# Nanobody substitutions at the surface of a DUF4242 protein

The target, a DUF4242 domain-containing protein from Actinomycetes: MPRYLVERTFTDGLDIPMNADGVATCSAVVNANTKQDVTWVHSYVTTDKTSTFCIYDAPSPEAIRAAAEETQLPIDRITEVRVLDPYFYV

The starting nanobody: QVQLVESGGGVVQPGRSLRLSCAASGSTSGLFEMGWYRQAPGKQRELVASITIVYRLKNYADSVKGRFTISRDNSKNTMYLQMNSLKPEDTAVYYCYAERYDIDNPGSTEKIDYWGQGTQVTVSS

Structure prediction before any mutation:
């Protein structure tokens, strides 16, 4: 399964509260991803919450875009990537 | 059920400003998006502005960009539309709307729409 880096911008800062609003949004995103065979690995969020860098395993960039369209997530760029881990060298 | 109550409409001269408010109450868990539509006599209802709750992304109709500003007060579940430089073409009934996820079906991407009763804005010389 190819791995992708997905960059997103949230101009006024992403607001993911630890409550039902955050749970509903994140659950819908996971379900939309599953429909497209997209697996969310993890994400990095900048401290001002205006940028996210999401790592996905997916069959194609088109699958990632289809999943994001269902939940209205913005996408700036999708880049196919591979893992570079320092444990590969020890 | 979500209930939406609009306020702040009225009659103003061209070039003046109004601020609309929409208070959301009831089952407000899972709110995804709130916004404003308007409908002038004999015309279809059109989107004016919207804001997503978690993403905080804003969208505006081309006809109001630069003049109208949408915002939300997180502490009160209240959304605002600041309408500056009003024109006669802005005369319409303004409806608040909200979408929330169907939280009774976890993970669902389906949304349930709610509408207010509308508030009249009249811009006349």
């Amino acid at each position: 399964m190819p791995r992708y880096l997905v960059e997103r911008t949230f101009t006024d800062g992403l607001d993911i509260p630890m409550n039902a609003d955050g749970v509903a949004t994140c659950s819908a995103v996971v379900n939309a991803n599953t429909k497209q065979d997209v697996t969310w690995v993890h994400s990095y969020v900048t401290t001002d919450k205006t940028s996210t860098f999401c790592i996905y395993d997916a069959p194609s960039p088109e699958a990632i875009r289809a999943a994001a369209e269902e939940t209205q997530l913005p996408i700036d760029r999708i880049t196919e990537v591979r893992v570079l881990d320092p444990y590969f060298y020890v | 059920q979500v209930q939406l109550v609009e306020s702040g409409g009225g009659v103003v001269q061209p070039g003046r400003s109004l601020r609309l408010s929409c208070a959301a109450s009831g089952s407000t868990s899972g709110l995804f998006e709130m916004g404003w539509y308007r409908q002038a006599p004999g015309k279809q209802r059109e989107l004016v502005a919207s804001i997503t709750i978690v993403y905080r992304l804003k969208n505006y109709a081309d006809s109001v960009k630069g003049r109208f500003t949408i915002s939300r007060d997180n502490s009160k579940n209240t959304m605002y539309l600041q309408m500056n430089s009003l024109k006669p073409e802005d005369t319409a009934v303004y409806y608040c709307y909200a979408e929330r996820y169907d939280i009774d079906n976890p993970g669902s991407t389906e949304k349930i729409d709610y509408w207010g009763q509308g508030t009249q804005v009249t811009v006349s010389s």

The site comprised a target loop (F10 to P17), a helix (D21 to K35), and a second helix end with its adjoining loop (E70 to P74). The nanobody's CDR2 lay against the two loops, CDR3 followed the first helix, and CDR1 reached target D21 and Q72.

All structures and effects described here came from a predictive model, with no binding measured. Numbering is sequential along each chain rather than by an antibody scheme, and residues belong to the nanobody unless assigned to the target. Each mutant was made from, and compared with, the best design so far.

## Contacts across the three CDRs

The mutant E33D/R56D/G107R/T109V was strongly disfavored by the calculation, which found no reliable placement for it. R56 had lain against target D12 and D15, where an aspartate would probably be repelled. Valine also lacked the hydroxyl through which T109 had hydrogen-bonded to target K35 and E70.

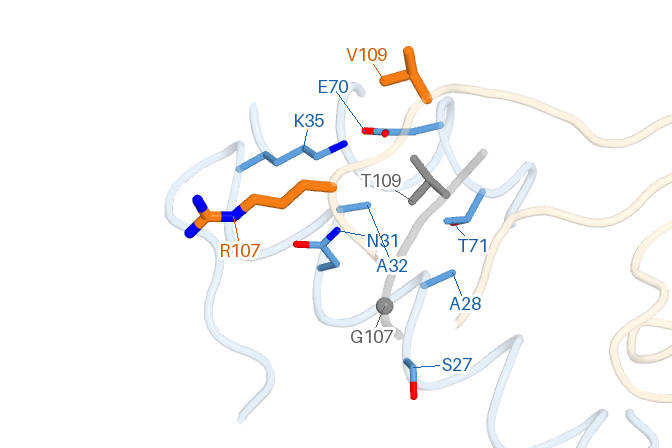
T109V and G107R near target N31, K35 and E70, laid onto the earlier pose, with old side chains gray, new ones orange and target residues blue. In every panel, a dashed line is a polar contact in that particular model; the text goes by what most predictions agree on, which may be fewer bonds.

S29F/Y101M was much less likely to bind, by the model. In CDR3, Y101 had rested on A24, T25 and A28 of the target helix, small residues that a flat ring may cover better than flexible methionine. S29 had only grazed the target. The pose became uncertain, obscuring each substitution's share.

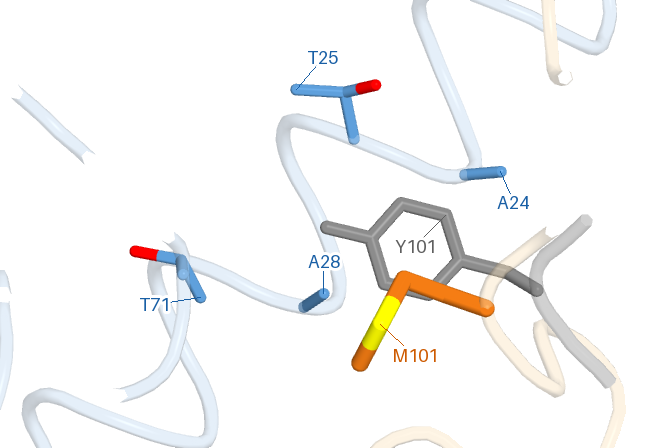
Y101M beside target A24, T25 and A28, laid onto the earlier pose.

The calculation weighed heavily against G30F/Y55H/R56S/G107A and settled on no binding position. The backbones of G30 and G107 had hydrogen-bonded to target D21 and N31, respectively, and added side chains may have disturbed them. CDR2 meanwhile gave up bulk at 55 and charge at 56.

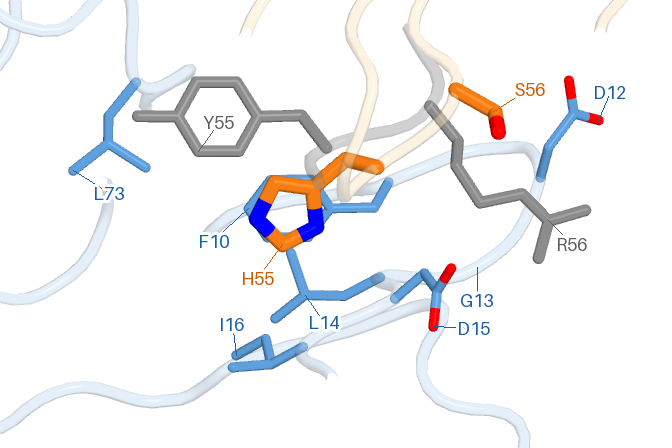
Y55H and R56S near target F10, D12 and D15, laid onto the earlier pose.

## CDR2 and its neighbors

Y55H/L57N, too, was sharply disfavored. Y55 had nestled among target F10, T25, Q72 and L73, while L57 covered target F10 and P74. Smaller, more polar side chains probably suited this largely hydrophobic patch poorly, although no dependable structure emerged to show it.

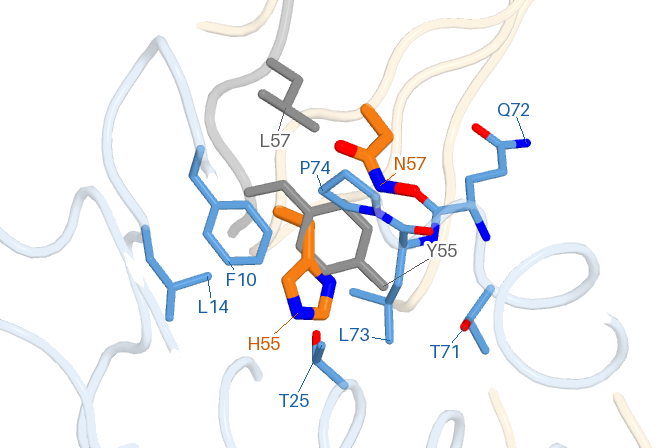
Y55H and L57N near target F10, L73 and P74.

With L31F/I53P/L57V/S108A, binding became less likely in the model. Valine shortened the side chain facing target F10 and P74. I53 had made little contact, but proline could have distorted the CDR2 backbone. Without a trustworthy pose, these explanations remained tentative.

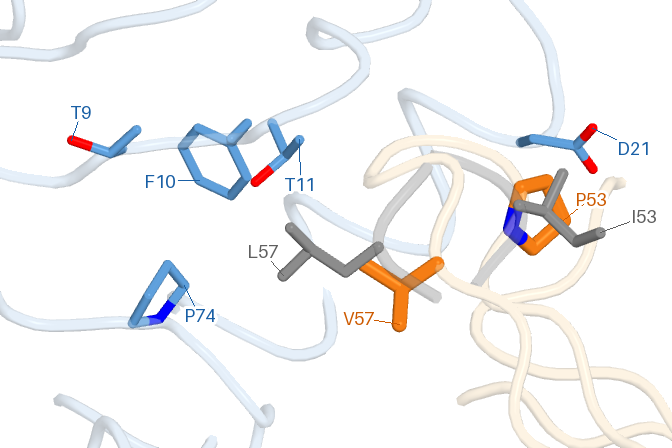
L57V and I53P with target F10, D21 and P74.

G30H/V54Q/R56H/K111L was far less likely to bind, and the model could not place it with assurance. V54 had paired its backbone with target D15 and touched target I16 and T25. Its replacement could not be judged separately, since the glycine at target D21 and the arginine at the acidic loop had also gone.

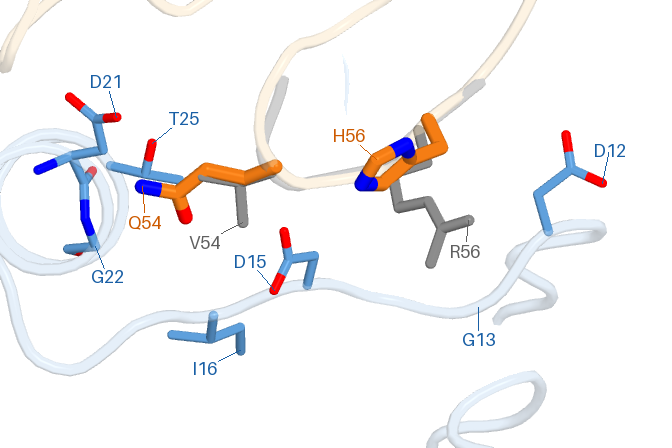
V54Q and R56H near target D12, D15 and T25, laid onto the earlier pose.

Y55F/R56N was heavily disfavored, and its position on the target was unresolved. Phenylalanine kept the ring but lacked the hydroxyl that could hydrogen-bond to the backbone of target T71. Asparagine lacked arginine's reach and charge. Either loss might have been enough.

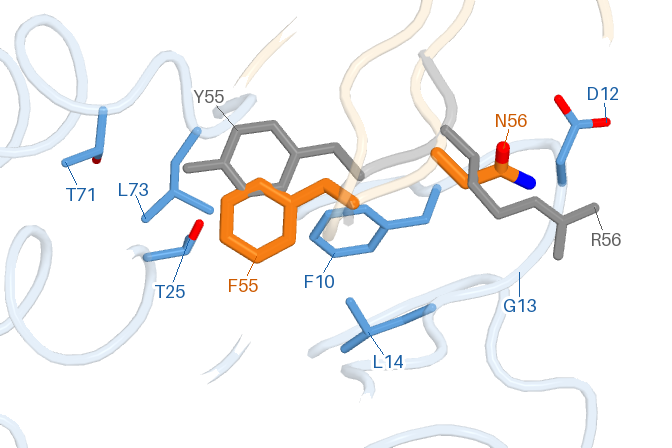
Y55F and R56N with target F10, D12 and T71.

The model rated E33T/K58F/Y101I/G107S much less likely to bind and offered no firm pose. Phenylalanine could not reproduce the salt bridge from K58 to target D12, and branched isoleucine may have fitted the helix less well than the Y101 ring.

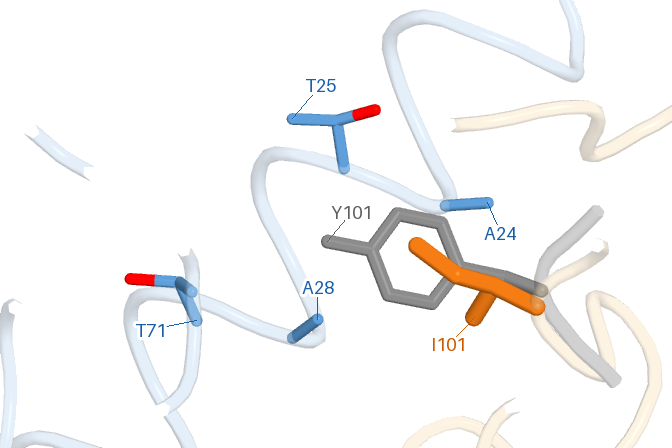
Y101I beside target A24, T25 and A28.

V54H/L57V/Y101L/T109H was disfavored by the calculation. H54 kept the backbone pairing with target D15 and reached target P17, and V57 still met target F10 and P74. However, L101 retained only target A24, H109 lost the hydrogen bond to target E70, and Y55 lost its bond to target T71. These losses apparently outweighed the gains. The starting nanobody remained the best design so far.

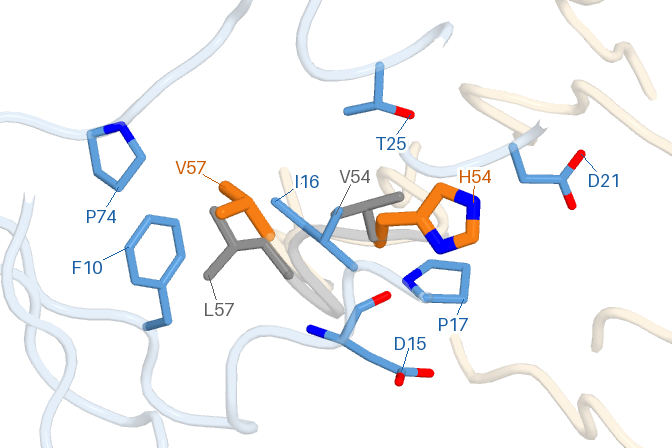
V54H and L57V with target F10, D15, P17 and P74.

## The helix face and the acidic loop

V54Q/I103M/G107Y/T109S was favored by the calculation, and all four substitutions were carried forward. Q54 preserved the backbone pairing with target D15, extended to target P17, and added hydrogen bonds to target T25 and the target D21 backbone. Its amide thus seemed to suit the junction of loop and helix. Along the target helix, M103 lay on A20 and A24, Y107 reached V23, and S109 bonded to N31 in place of K35 and E70.

No single substitution could claim the gain. V54Q had also appeared in a strongly disfavored mutant, a reminder that a combination's fate does not settle the worth of each part.

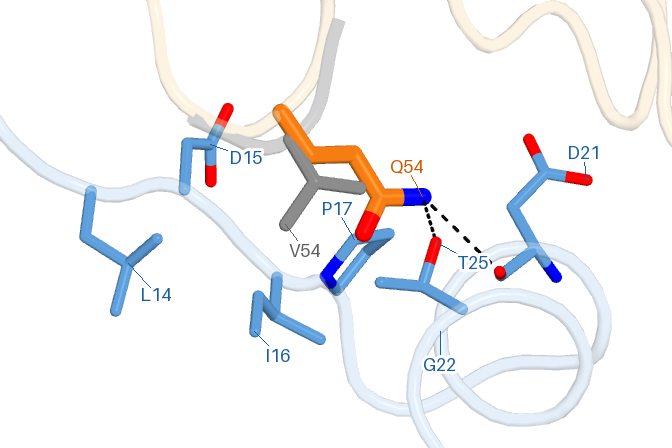
V54Q among target D15, I16, P17, D21 and T25.

G30L/R56N/S108D/S109D was far less likely to bind, by the model, and had no well-defined pose. R56 had by now formed a salt bridge with target D15, which asparagine could not supply. The new CDR3 aspartates may also have been unwelcome near target E70.

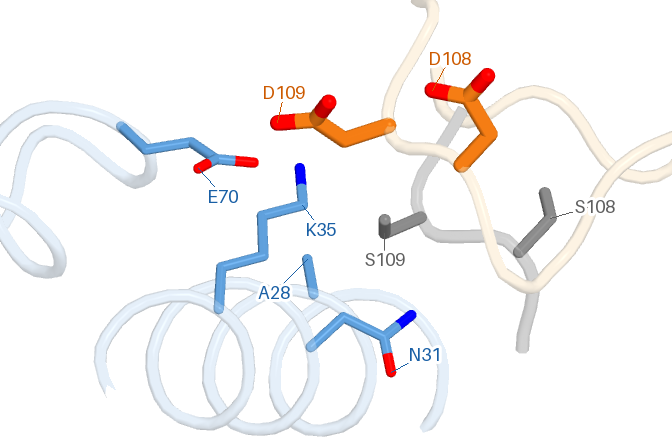
S108D and S109D near target N31, K35 and E70, laid onto the earlier pose.

The calculation strongly disfavored R56W/Y107H, leaving its placement in doubt. Tryptophan offered bulk but no charge to target D12 and D15, suggesting that size alone could not replace arginine. Histidine also changed the ring that had touched target V23.

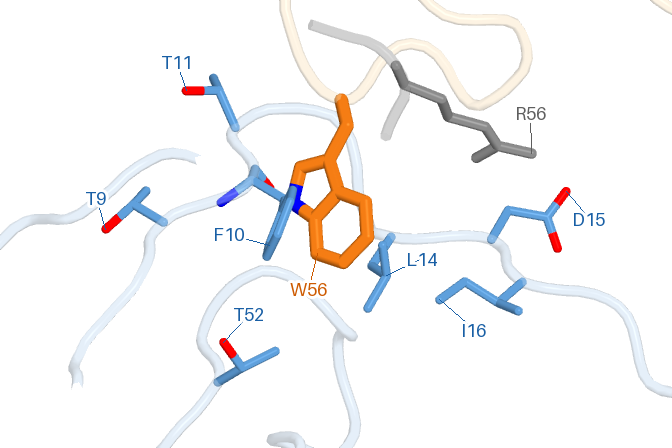
R56W near target F10, L14 and D15, laid onto the earlier pose.

G30P/Y107F made binding less likely in the model. Proline has no backbone NH, and P30 merely rested against target D21 where glycine had hydrogen-bonded. F107 kept the backbone bond to target N31 but lost target V23. That asparagine gained bonds from the P106 and S108 backbones while losing the one from S109.

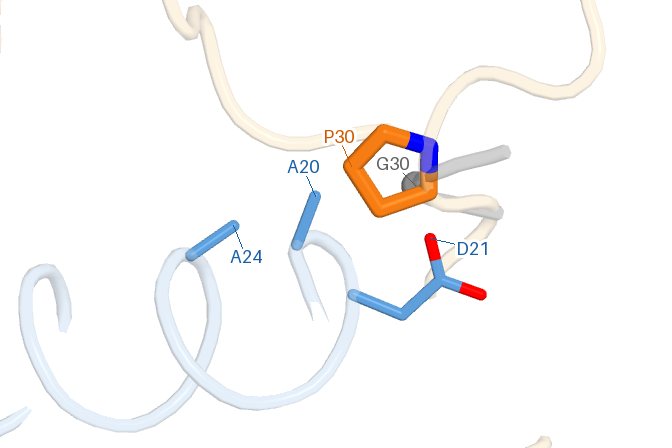
G30P beside target A20, D21 and A24.

M103L/K111T was disfavored by a wide margin and yielded no credible pose. M103 had covered target A20 and A24, whereas K111 had only brushed target E70 and Q72. Such modest contacts did not explain so large an effect.

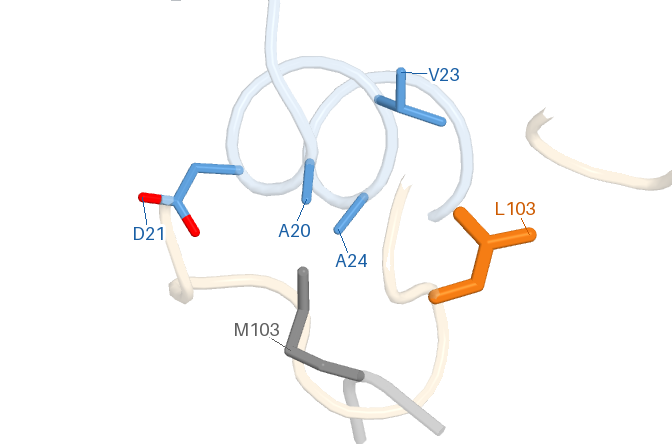
M103L near target A20, V23 and A24.

## Around target Q72 and along the helix

T52I/E99S was more likely to bind, by the model, and became the best design so far. In CDR2, I52 packed against target Q72, which threonine had scarcely reached. S99 made no lasting contact, and E33 lost a hydrogen bond to the same glutamine. Closer packing may have helped, as may removing a negative charge near an acidic target.

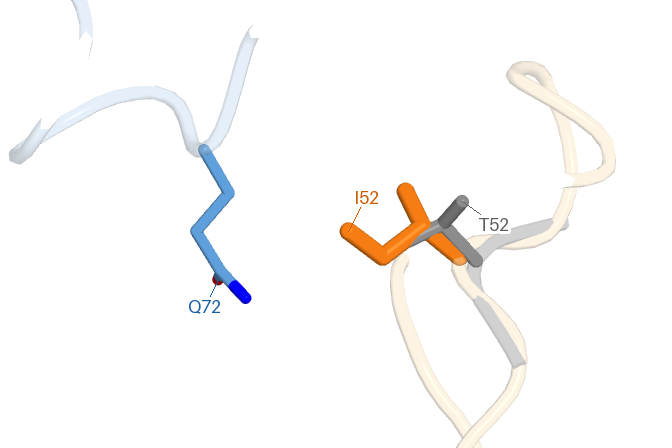
T52I beside target Q72.

R56K/S109E was much less likely to bind, and the model could not position it reliably. Lysine kept the positive charge facing target D12 and D15 but lacked arginine's broad hydrogen-bonding group. Glutamate replaced the small serine at target A28 and N31, so the loss did not prove that lysine was inadequate.

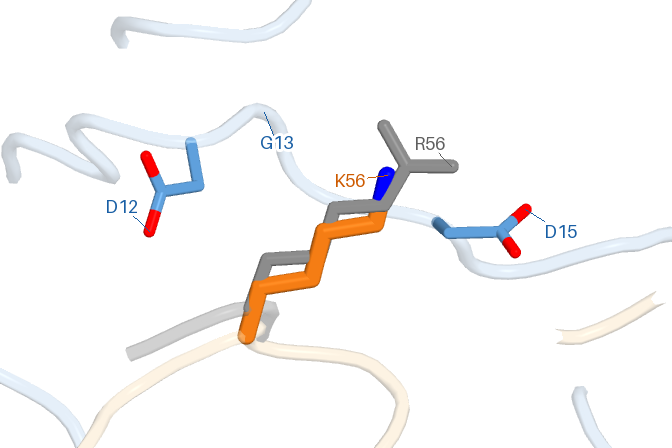
R56K near target D12, G13 and D15.

The calculation came down firmly against S29G/F32M/M103L/S109W. M32 lost the packing that F32 had provided on target Q72. W109 spread over target S27, A28 and N31 but no longer hydrogen-bonded to the last, and Y101 lost target T25. L103 still touched target A20. The tryptophan's extra coverage apparently did not compensate for the losses.

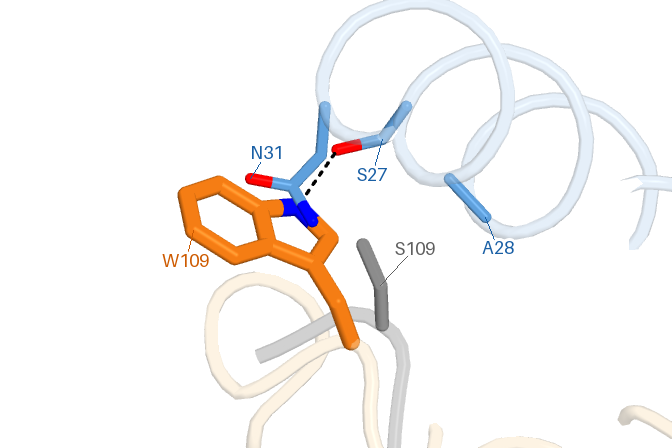
S109W against target S27, A28 and N31.

S29A/Y101Q was also strongly disfavored. A29, like serine, only skimmed target D21. Q101 kept target A24 but lost target T25 and A28, making removal of the ring the more plausible cause.

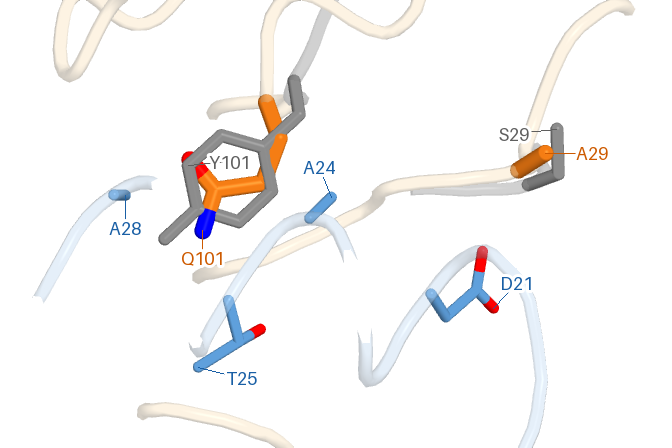
Y101Q and S29A with target D21, A24, T25 and A28.

T28V/Y101F/M103T/D104S was favored by the calculation, and its substitutions were kept. F101 lay on target T25 and A28 and reached target T71, suggesting that the ring mattered more than the hydroxyl. T103 gave up target A20, and V28 and S104 made no steady contact. S29 and E33 gained hydrogen bonds to target D21 and Q72, respectively, and Y55 reached target L14, while S109 left target N31. The credit again belonged to the combination.

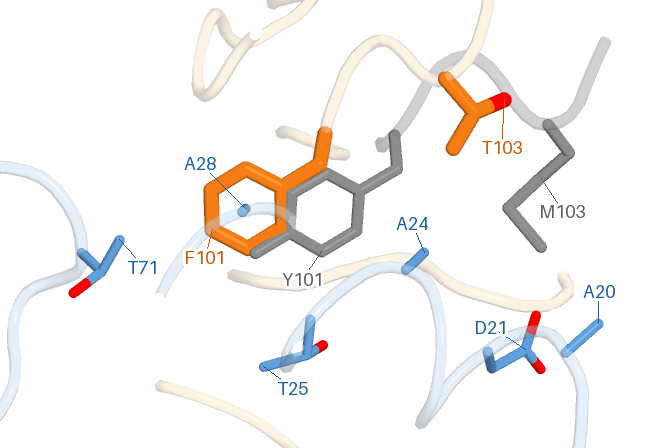
Y101F and M103T near target A24, T25, A28 and T71.

## The interface as a whole

The best design overall carried T28V/T52I/V54Q/E99S/Y101F/I103T/D104S/G107Y/T109S. By the model, it was far more likely to bind than the starting nanobody, and its interface was predicted with confidence.

Its sequence: QVQLVESGGGVVQPGRSLRLSCAASGSVSGLFEMGWYRQAPGKQRELVASIIIQYRLKNYADSVKGRFTISRDNSKNTMYLQMNSLKPEDTAVYYCYASRFDTSNPYSSEKIDYWGQGTQVTVSS

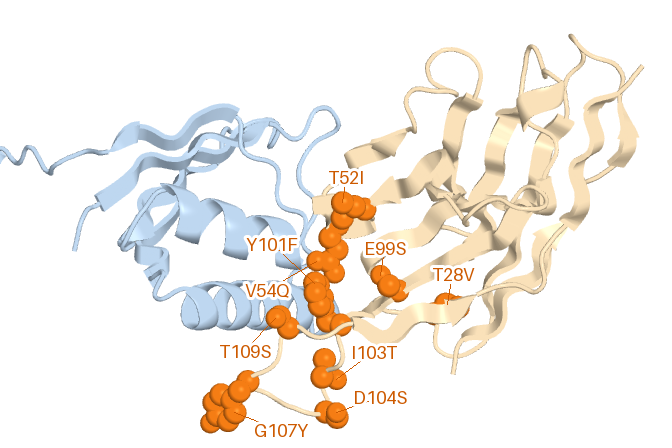
The final complex, with the target pale blue, the nanobody pale orange and side chains that differ from the start as orange spheres.

Because substitutions always came in groups, the preferences at individual positions remained inferences. The predictions favored an interface centered on CDR2. There Q54 supplied a long polar side chain between target loop and helix, Y55 and L57 covered the hydrophobic patch of target F10, L73 and P74, and R56 faced target D12 and D15. Nonpolar I52 and the hydrogen-bonding E33 and K111 met target Q72.

Along the helix, the predictions favored an aromatic ring at 101 and a small hydroxyl side chain at 109, where serine finally bonded to target K35 and E70. They also favored glycine at 30, with its backbone bond to target D21, and CDR3 backbone bonds to target N31.

Every mutant that replaced G30, Y55, R56 or L57 was disfavored, as was every one with a nonaromatic residue at 101 or an acidic or bulky residue at 109. By the model, those were the substitutions to avoid.